Student: What surface does the binder cover on this Fic family protein from Weissella paramesenteroides?

Target: MRYIKKAQQTSYEDKFNFTQEENTRFARANLTKLVYTAAHCEDIQTTLTQTQTIMDGISVGGVAVTDIITIVNEQYEQAFLQKVLADSTKTTTDKALTMLYHNMRQQIFVDGNKRTALLIANQLMIAGGAGLINVPLDKWDQWQQLIVDYYQTNDILKVKQWTYDHGIQGVAVRRVH

Starting binder: SKLVRKVLKILRKHGYTGSPSEVTFVIRFASLFFPNVDASEDSSSEEDEDEEEIVQIIIKVLR

Predicted complex (target, then binder):
């Protein structure tokens, strides 16, 4: 018998088991860190500024390339979002991490997208009681590199797995009968 | 909104030079974890404990 080890994604089991109310209280107790991330995560340089300028100047049949990308992204986003949310084989954490990085990348040529993608992902986490996605500040250099690599390769697996390993926050909840 | 103007006024007294749109986003982000803050603006006092908590956190982070 021989295993073929692949770089396969894990099941991304939920690390925490909150109710939605407990998860909301945990988020409020950690709000300073969450607000810090929301205020400063856009300082992480992941966009290709010179590429964005070139794309703004390029047109296809009289339509700017940025306009074409926007139209395609709106249609693609609706179908992708419905598919991810409806997939009963995905855990809450898997859905949230997939949404986080998919949404980040959909506006690769426009700054300001990371904090919105984090907001959406954490709304999913709280609704499912799975904790919070918040990458510790001392790991932001690694996080930046992984996001840039994901933007360049379209390979979500490394940044998704890394965020699962390093960026899921919570506490074990003791259930008393 | 009233909360945005309150926070921005305090921040500018502390030398904050960032954009009003950044303050607006951060307030909206924080408010999602306090479900009654913006939904009850008519019925809320300025001294609502949840609003004060949001203000203090945002001032601490952005100051």
């Amino acid at each position: 018998m021989r295993y073929i080890k692949k770089a396969q994604q894990t099941s991304y089991e939920d690390k925490f088991n909150f109710t939605q109310e407990e998860n909301t209280r945990f988020a409020r107790a950690n709000l300073t860190k969450l607000v810090y991330t929301a205020a400063h995560c856009e300082d992480i340089q992941t966009t290709l500024t010179q590429t964005q300028t070139i794309m703004d100047g390029i047109s296809v049949g009289g339509v700017a390339v940025t306009d074409i990308i926007t139209i395609v992204n709106e249609q693609y986003e609706q179908a992708f979002l419905q598919k991810v949310l409806a997939d009963s084989t995905k855990t809450t954490t898997d859905k949230a991490l997939t949404m986080l990085y998919h949404n980040m990348r959909q506006q690769i040529f426009v700054d300001g997208n990371k904090r919105t993608a984090l907001l959406i992902a954490n709304q999913l986490m709280i609704a499912g009681g799975a904790g919070l996605i918040n990458v510790p500040l001392d790991k932001w250099d690694q996080w930046q590199q992984l996001i840039v690599d994901y933007y360049q390769t379209n390979d979500i697996l490394k940044v998704k797995q890394w965020t699962y390993d390093h960026g899921i926050q919570g506490v074990a909840v003791r259930r008393v009968h | 909104s009233k909360l945005v103007r309150k926070v921005l006024k305090i921040l500018r007294k502390h030398g904050y030079t960032g954009s009003p749109s950044e303050v607006t986003f951060v307030i909206r982000f924080a408010s999602l974890f306090f479900p009654n803050v913006d939904a009850s603006e008519d019925s809320s006092s300025e001294e609502d404990e949840d609003e004060e908590e949001i203000v203090q956190i945002i001032i601490k982070v952005l100051r």

Tutor: A largely helical, hydrophobic patch that includes the target's Leu31, Val35, Ala38, Ala39, Leu119 and Ile126, along with the charged Arg28 and Arg115. The binder covers it with its second and third helices and a loop residue. All structures and outcomes here are a model's predictions, plausible but unverified by measurement.

Student: Call the best design so far the parent. Where does a variant with the binder replacements Phe33His and Phe34Met land relative to it?

Tutor: Below it, in the predictions. In the parent, Phe33 rests against the target's Ala27, Leu31 and Ile126, and the loop's Phe34 against Arg28 and Leu31. The variant has no reliable pose. Polar histidine may suit this greasy patch poorly, though either replacement could be responsible.

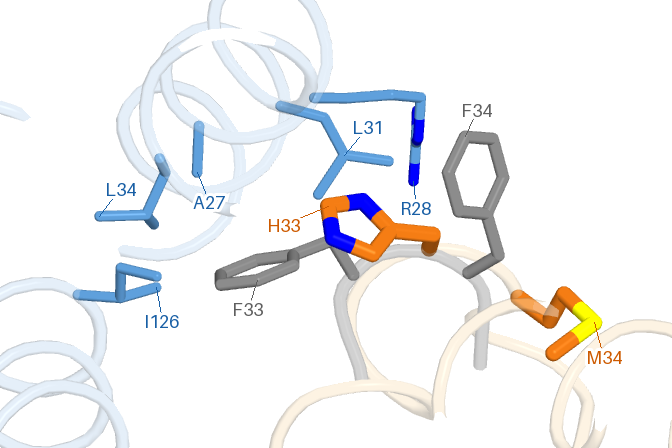
Phe33His and Phe34Met near the target's Ala27, Arg28, Leu31 and Ile126, with old side chains gray, new ones orange and target residues blue. Here and below, any dashes link polar atoms that lie close in one sampled model; only those that persist from model to model count as bonds in the text.

Student: Would Val26Ile with Lys60Asn bind more weakly or more strongly?

Tutor: Probably neither; they are predicted to be roughly equal. On helix 2, isoleucine keeps valine's contact with the target's Ala39 and also reaches Ala38. On helix 3, asparagine gives up lysine's faint touch on Thr32. The parent stays.

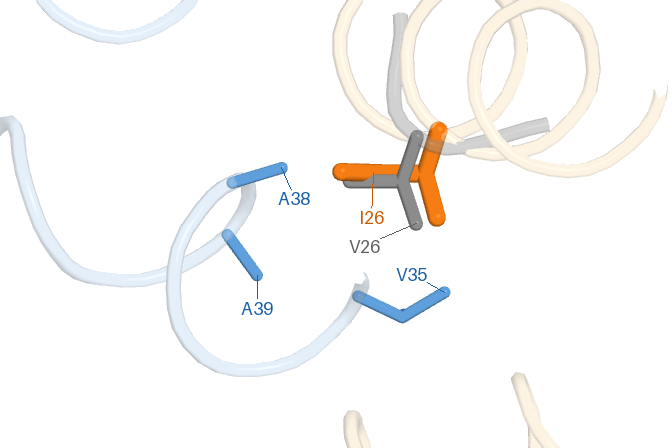
Val26Ile beside the target's Val35, Ala38 and Ala39.

Student: How do His14Asn, Gln56Glu and Ile57Thr change affinity?

Tutor: They probably leave the predicted affinity unchanged, so none is kept. Binder positions 14 and 56 make no lasting contact either way. Threonine at 57, on helix 3, meets the target's Leu31, Thr32 and Val35 just as isoleucine does, suggesting that a large hydrophobe is unnecessary there.

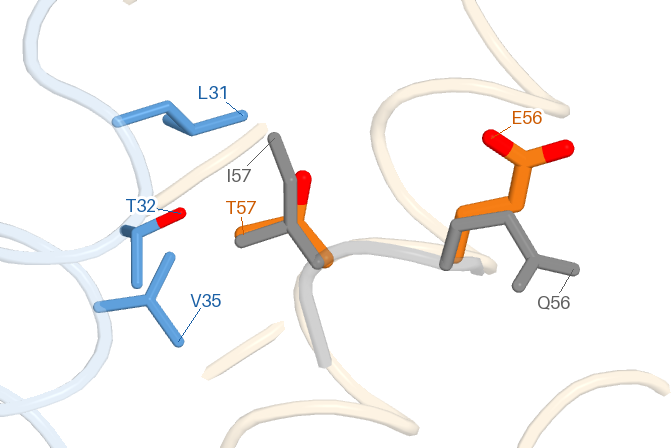
Ile57Thr and Gln56Glu, with the target's Leu31, Thr32 and Val35.

Student: Where does Phe33His with Lys60Gln and Val61Ile land?

Tutor: Below the parent, by prediction. The model cannot place it with confidence. The parent's Val61 sits against the target's Thr32, Val35 and Tyr36, where isoleucine might be crowded. Still, both His33 variants lose ground, which casts suspicion on histidine without isolating it.

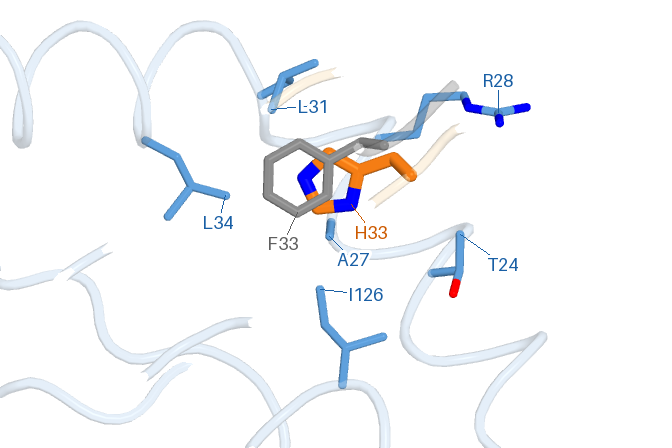
Phe33His among the target's Ala27, Leu31, Leu34 and Ile126.

Student: Would Ile57Met with Leu62Ala bind more weakly or more strongly?

Tutor: More weakly, the model suggests. Its pose is uncertain, so there are no new contacts to read. Methionine may be too long for the space beside the target's Leu31, Thr32 and Val35, or Leu62's light contact with Ala39 may be missed.

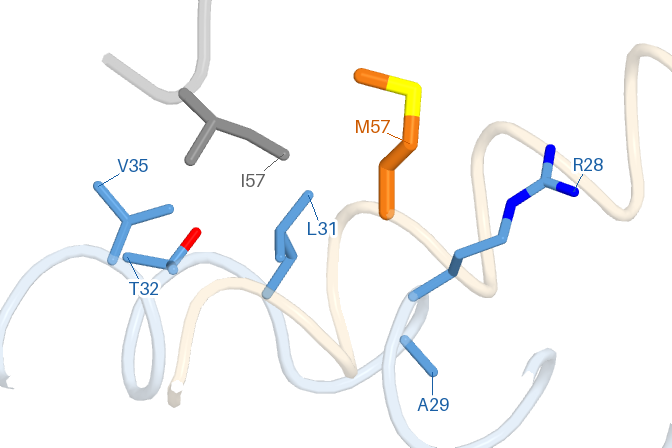
Ile57Met near the target's Leu31, Thr32 and Val35, with the variant laid onto the parent's pose.

Student: How do Phe25Asp and Ile57Ala change affinity?

Tutor: They likely raise it in the model, and this variant becomes the parent. Aspartate at 25, on helix 2, lies against the target's Arg115 as phenylalanine does, but offers a complementary charge. Ala57 retains only the Leu31 contact. Meanwhile the binder's Phe29 gains Leu118, and its Leu32 trades Leu119 for Asn122 and Ile126. Smaller side chains may let the helices settle differently, but neither replacement can take sole credit.

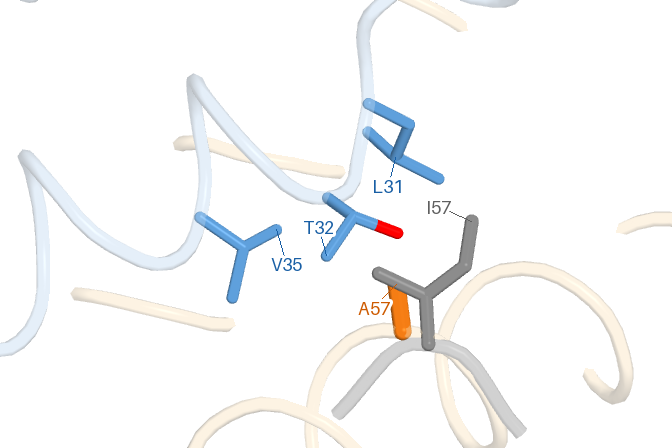
Ile57Ala facing the target's Leu31, Thr32 and Val35.

Student: Where does Phe29Trp with Phe34Tyr and Ile58Leu land?

Tutor: It is predicted to fall below the new parent. Tryptophan keeps Phe29's contacts with the target's Leu34, Ala38, Leu118 and Leu119, and adds a hydrogen bond to the Leu34 backbone. Tyr34 still meets Arg28 and Leu31, while Leu58 presses on Val35, which isoleucine only grazes. The contacts don't explain the decline.

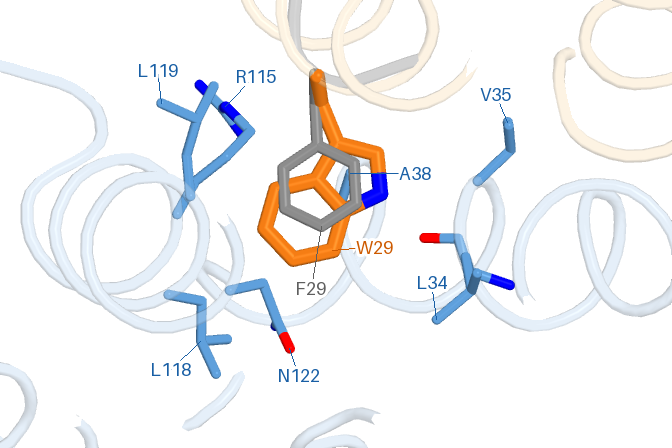
Phe29Trp among the target's Leu34, Ala38, Leu118 and Leu119.

Student: Would Asp25Lys, Val26Phe and Phe33Met together bind more weakly or more strongly?

Tutor: Much more weakly, the model expects. No dependable pose emerges, and each replacement is suspect. Lysine puts a positive charge by the target's Arg115, phenylalanine brings bulk against Ala39, and methionine removes the ring lying on Ala27, Leu31, Leu34 and Ile126.

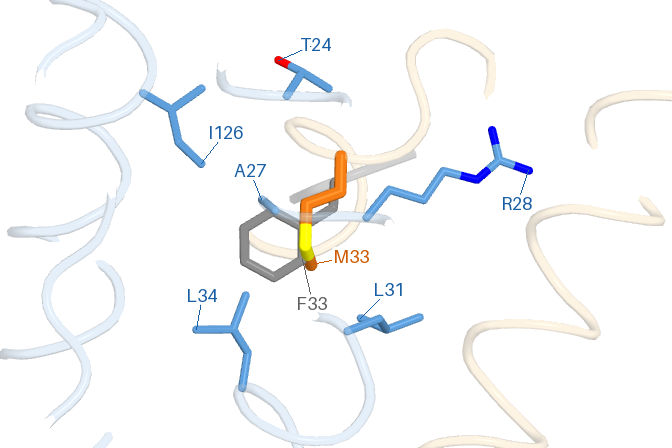
Phe33Met near the target's Ala27, Leu31, Leu34 and Ile126.

Student: How do Val26Tyr and Leu32Tyr change affinity?

Tutor: They lower the predicted affinity sharply. In the parent, Val26 meets the target's Ala39, and Leu32, also on helix 2, meets Asn122, Gln123 and Ile126. The variant finds no convincing pose. Both variants with a ring at 26 fare badly, so room there may be limited, though Tyr32 could contribute.

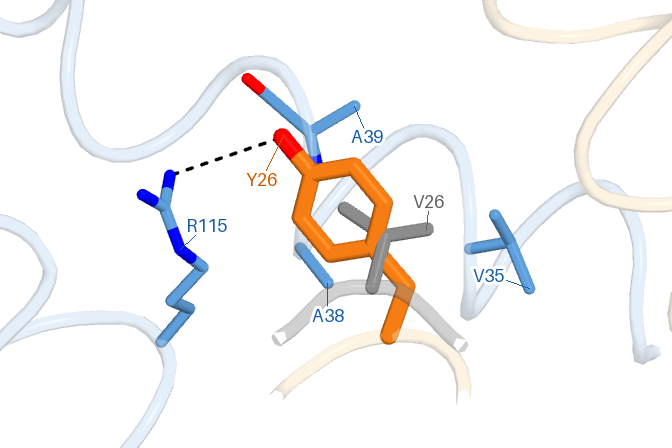
Val26Tyr beside the target's Val35, Ala38, Ala39 and Arg115.

Student: Where does Phe29Leu with Glu53Asp land?

Tutor: Far below the parent in the predictions. Its placement is unresolved. Leucine may underfill the hydrophobic site that Phe29 occupies among the target's Leu34, Ala38, Leu118 and Leu119. Aspartate keeps the charge of Glu53, on helix 3, but may be too short for its salt bridge to Arg28.

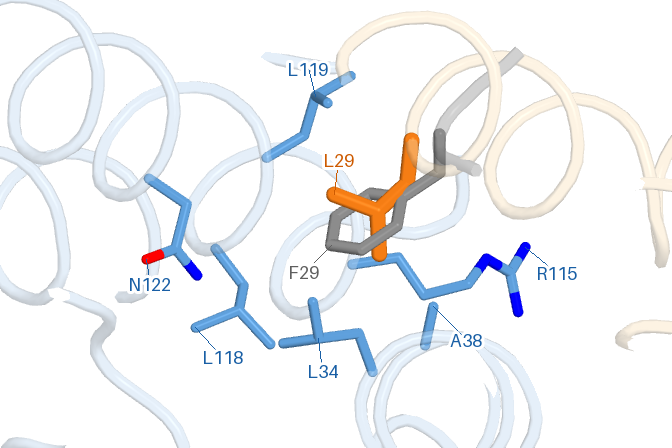
Phe29Leu among the target's Leu34, Ala38, Leu118 and Leu119.

Student: Would Glu22Lys, Ser45Glu and Ile58Val together bind more weakly or more strongly?

Tutor: Much more strongly, by prediction, making this the parent. Glu22, on helix 2, has no stable contact, whereas lysine lies against the target's Ala39 and hydrogen-bonds to its backbone, a natural role for a long side chain ending in an amine. The binder's Lys60 also settles onto Thr32. Loop position 45 stays clear of the target, and position 58 still only brushes Val35. Lys22 is the plausible contributor, though it isn't tested alone.

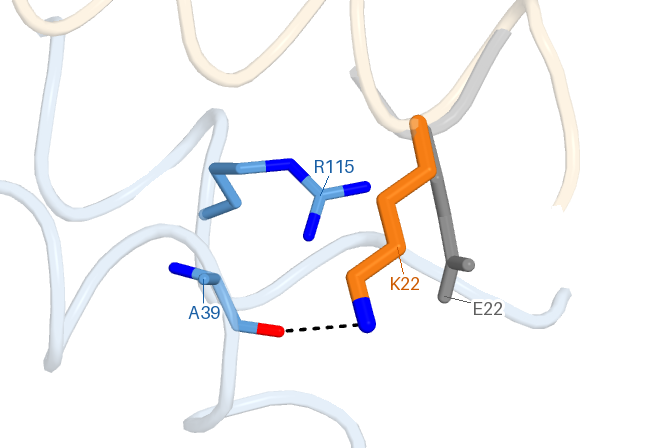
Glu22Lys with the target's Ala39 and Arg115.

Student: How do Pro20Val and Leu32Gln change affinity?

Tutor: They leave it about the same in the model, and neither is kept. Position 20 makes no steady contact. Glutamine at 32 exchanges leucine's contacts with the target's Asn122, Gln123 and Ile126 for Leu119, while the binder's Phe33 picks up Leu31. This partly polar area seems to accept either side chain.

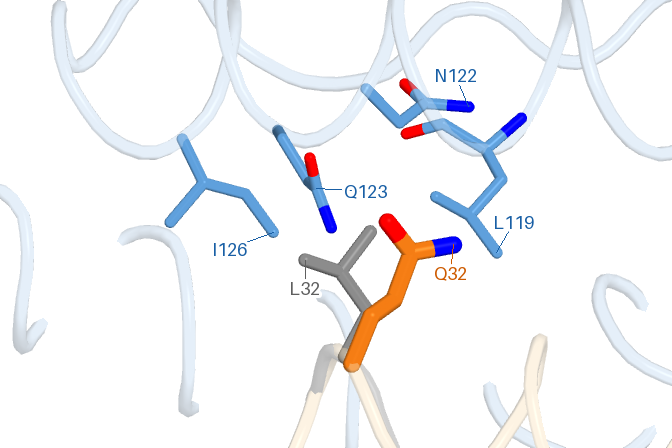
Leu32Gln near the target's Leu119, Asn122, Gln123 and Ile126.

Student: Where does Glu47Leu with Val55Ala land?

Tutor: Above the parent, in the predictions, so both are carried forward. Neither loop position 47 nor helix 3 position 55 holds a contact before or after, so the interface doesn't explain the gain. Alanine favors helices more than valine does, but an effect on the binder's fold is only a guess.

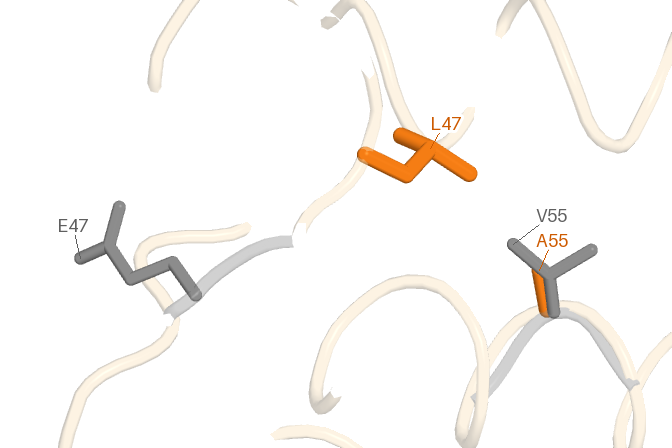
Glu47Leu and Val55Ala, with the old binder laid onto the new pose and no target residue near enough to draw.

Student: Would Val26Leu with Leu32Gln bind more weakly or more strongly?

Tutor: Neither, most likely; the model puts them about level, and the parent stays. Leu26 covers the target's Ala38 and Ala39 as valine now does. Gln32 keeps Leu119 and swaps leucine's packing on Asn122, Gln123 and Ile126 for a backbone hydrogen bond with Gln123. The binder's Phe29 shifts from Leu118 to Arg115, Phe33 gains Leu119, and Leu62 leaves Ala39. These changes may offset one another.

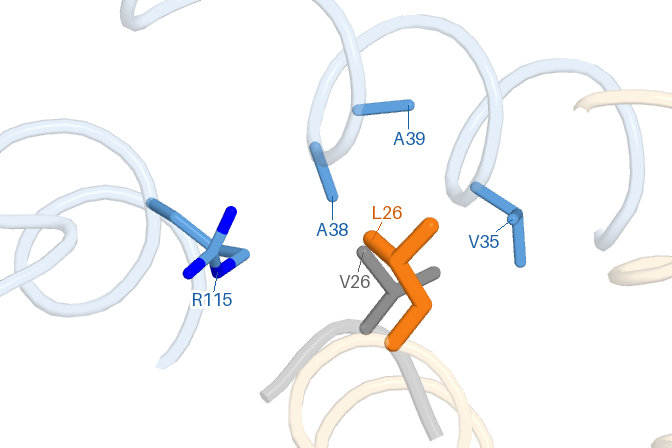
Val26Leu beside the target's Val35, Ala38, Ala39 and Arg115.

Student: How do Phe34Ile, Glu53Leu and Gln56Arg change affinity?

Tutor: They are expected to lower it. Ile34 keeps phenylalanine's partners, the target's Arg28 and Leu31, and position 56 remains out of contact. Leu53 also lies against those partners but cannot form glutamate's salt bridge to Arg28. Losing that charge pairing is a reasonable explanation, though losing the ring at 34 may matter too.

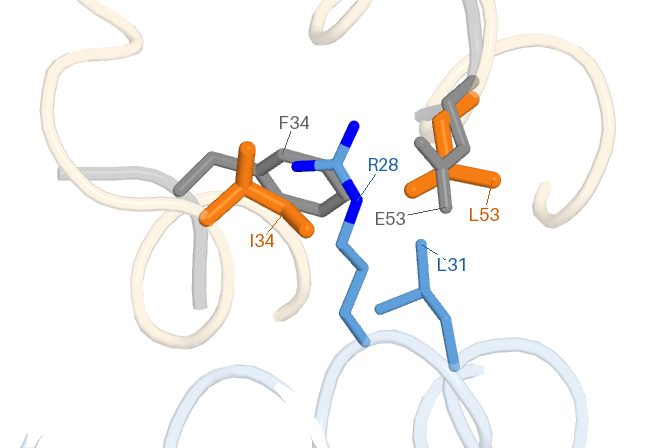
Phe34Ile and Glu53Leu against the target's Arg28 and Leu31.

Student: Where does Val26Leu with Ser44Asp land?

Tutor: Below the parent, as modelled. Leu26 again covers the target's Ala38 and Ala39, and loop position 44 has no steady contact either way. Elsewhere, the binder's Phe29 loses Leu118, Leu32 loses Asn122, and Leu62 loses Ala39. Leucine may nudge the binder out of place, but the other Leu26 variant holds level, so the cause is unclear.

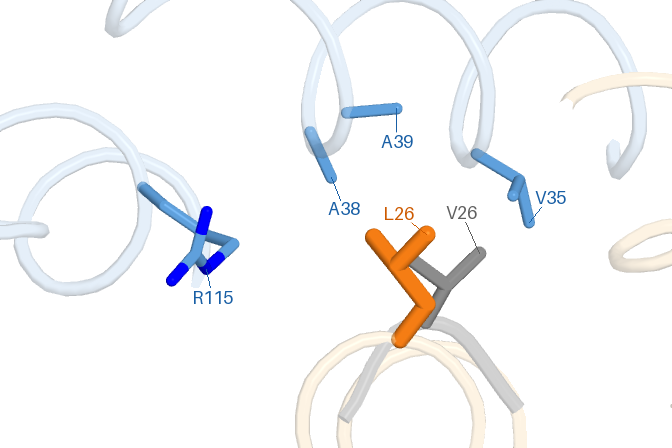
Val26Leu near the target's Ala38 and Ala39, with Val35 and Arg115.

Student: Which design is best overall?

Tutor: The one carrying Glu22Lys, Phe25Asp, Ser45Glu, Glu47Leu, Val55Ala, Ile57Ala and Ile58Val. It is predicted to bind far better than the start, with a confidently modelled interface.

Final binder: SKLVRKVLKILRKHGYTGSPSKVTDVIRFASLFFPNVDASEDSSEELDEDEEEIAQAVIKVLR

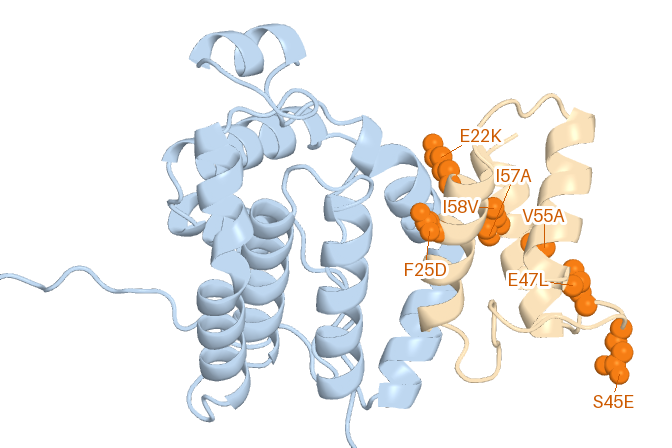
The whole final complex, with the target pale blue, the binder pale orange and side chains that differ from the start as orange spheres.

Student: What does this target want from a binder?

Tutor: The predictions favor a hydrophobic center flanked by well-placed charges, though every variant combines replacements, so single-position lessons are inferences. At the center, the binder's Phe29 sits among the target's Leu34, Ala38, Leu118 and Leu119, Phe33 lies on Ala27, Leu34 and Ile126, and Phe34 covers Arg28 and Leu31. Every variant replacing one of these phenylalanines loses ground.

Around them, the model favors acids facing the target's arginines: the binder's Asp25 forms a salt bridge with Arg115, and Asp50 and Glu53 do so with Arg28. Lys22 reaches the Ala39 backbone. Position 26 suits a modest aliphatic side chain such as valine, position 57 a small one such as alanine, and position 32 leucine or glutamine. Lys60, Val61 and Leu62 complete the contact along Thr32, Val35, Tyr36 and Ala39.

The predictions argue against aromatic rings at 26, a positive charge at 25, methionine at 57, and shortening or neutralizing Glu53.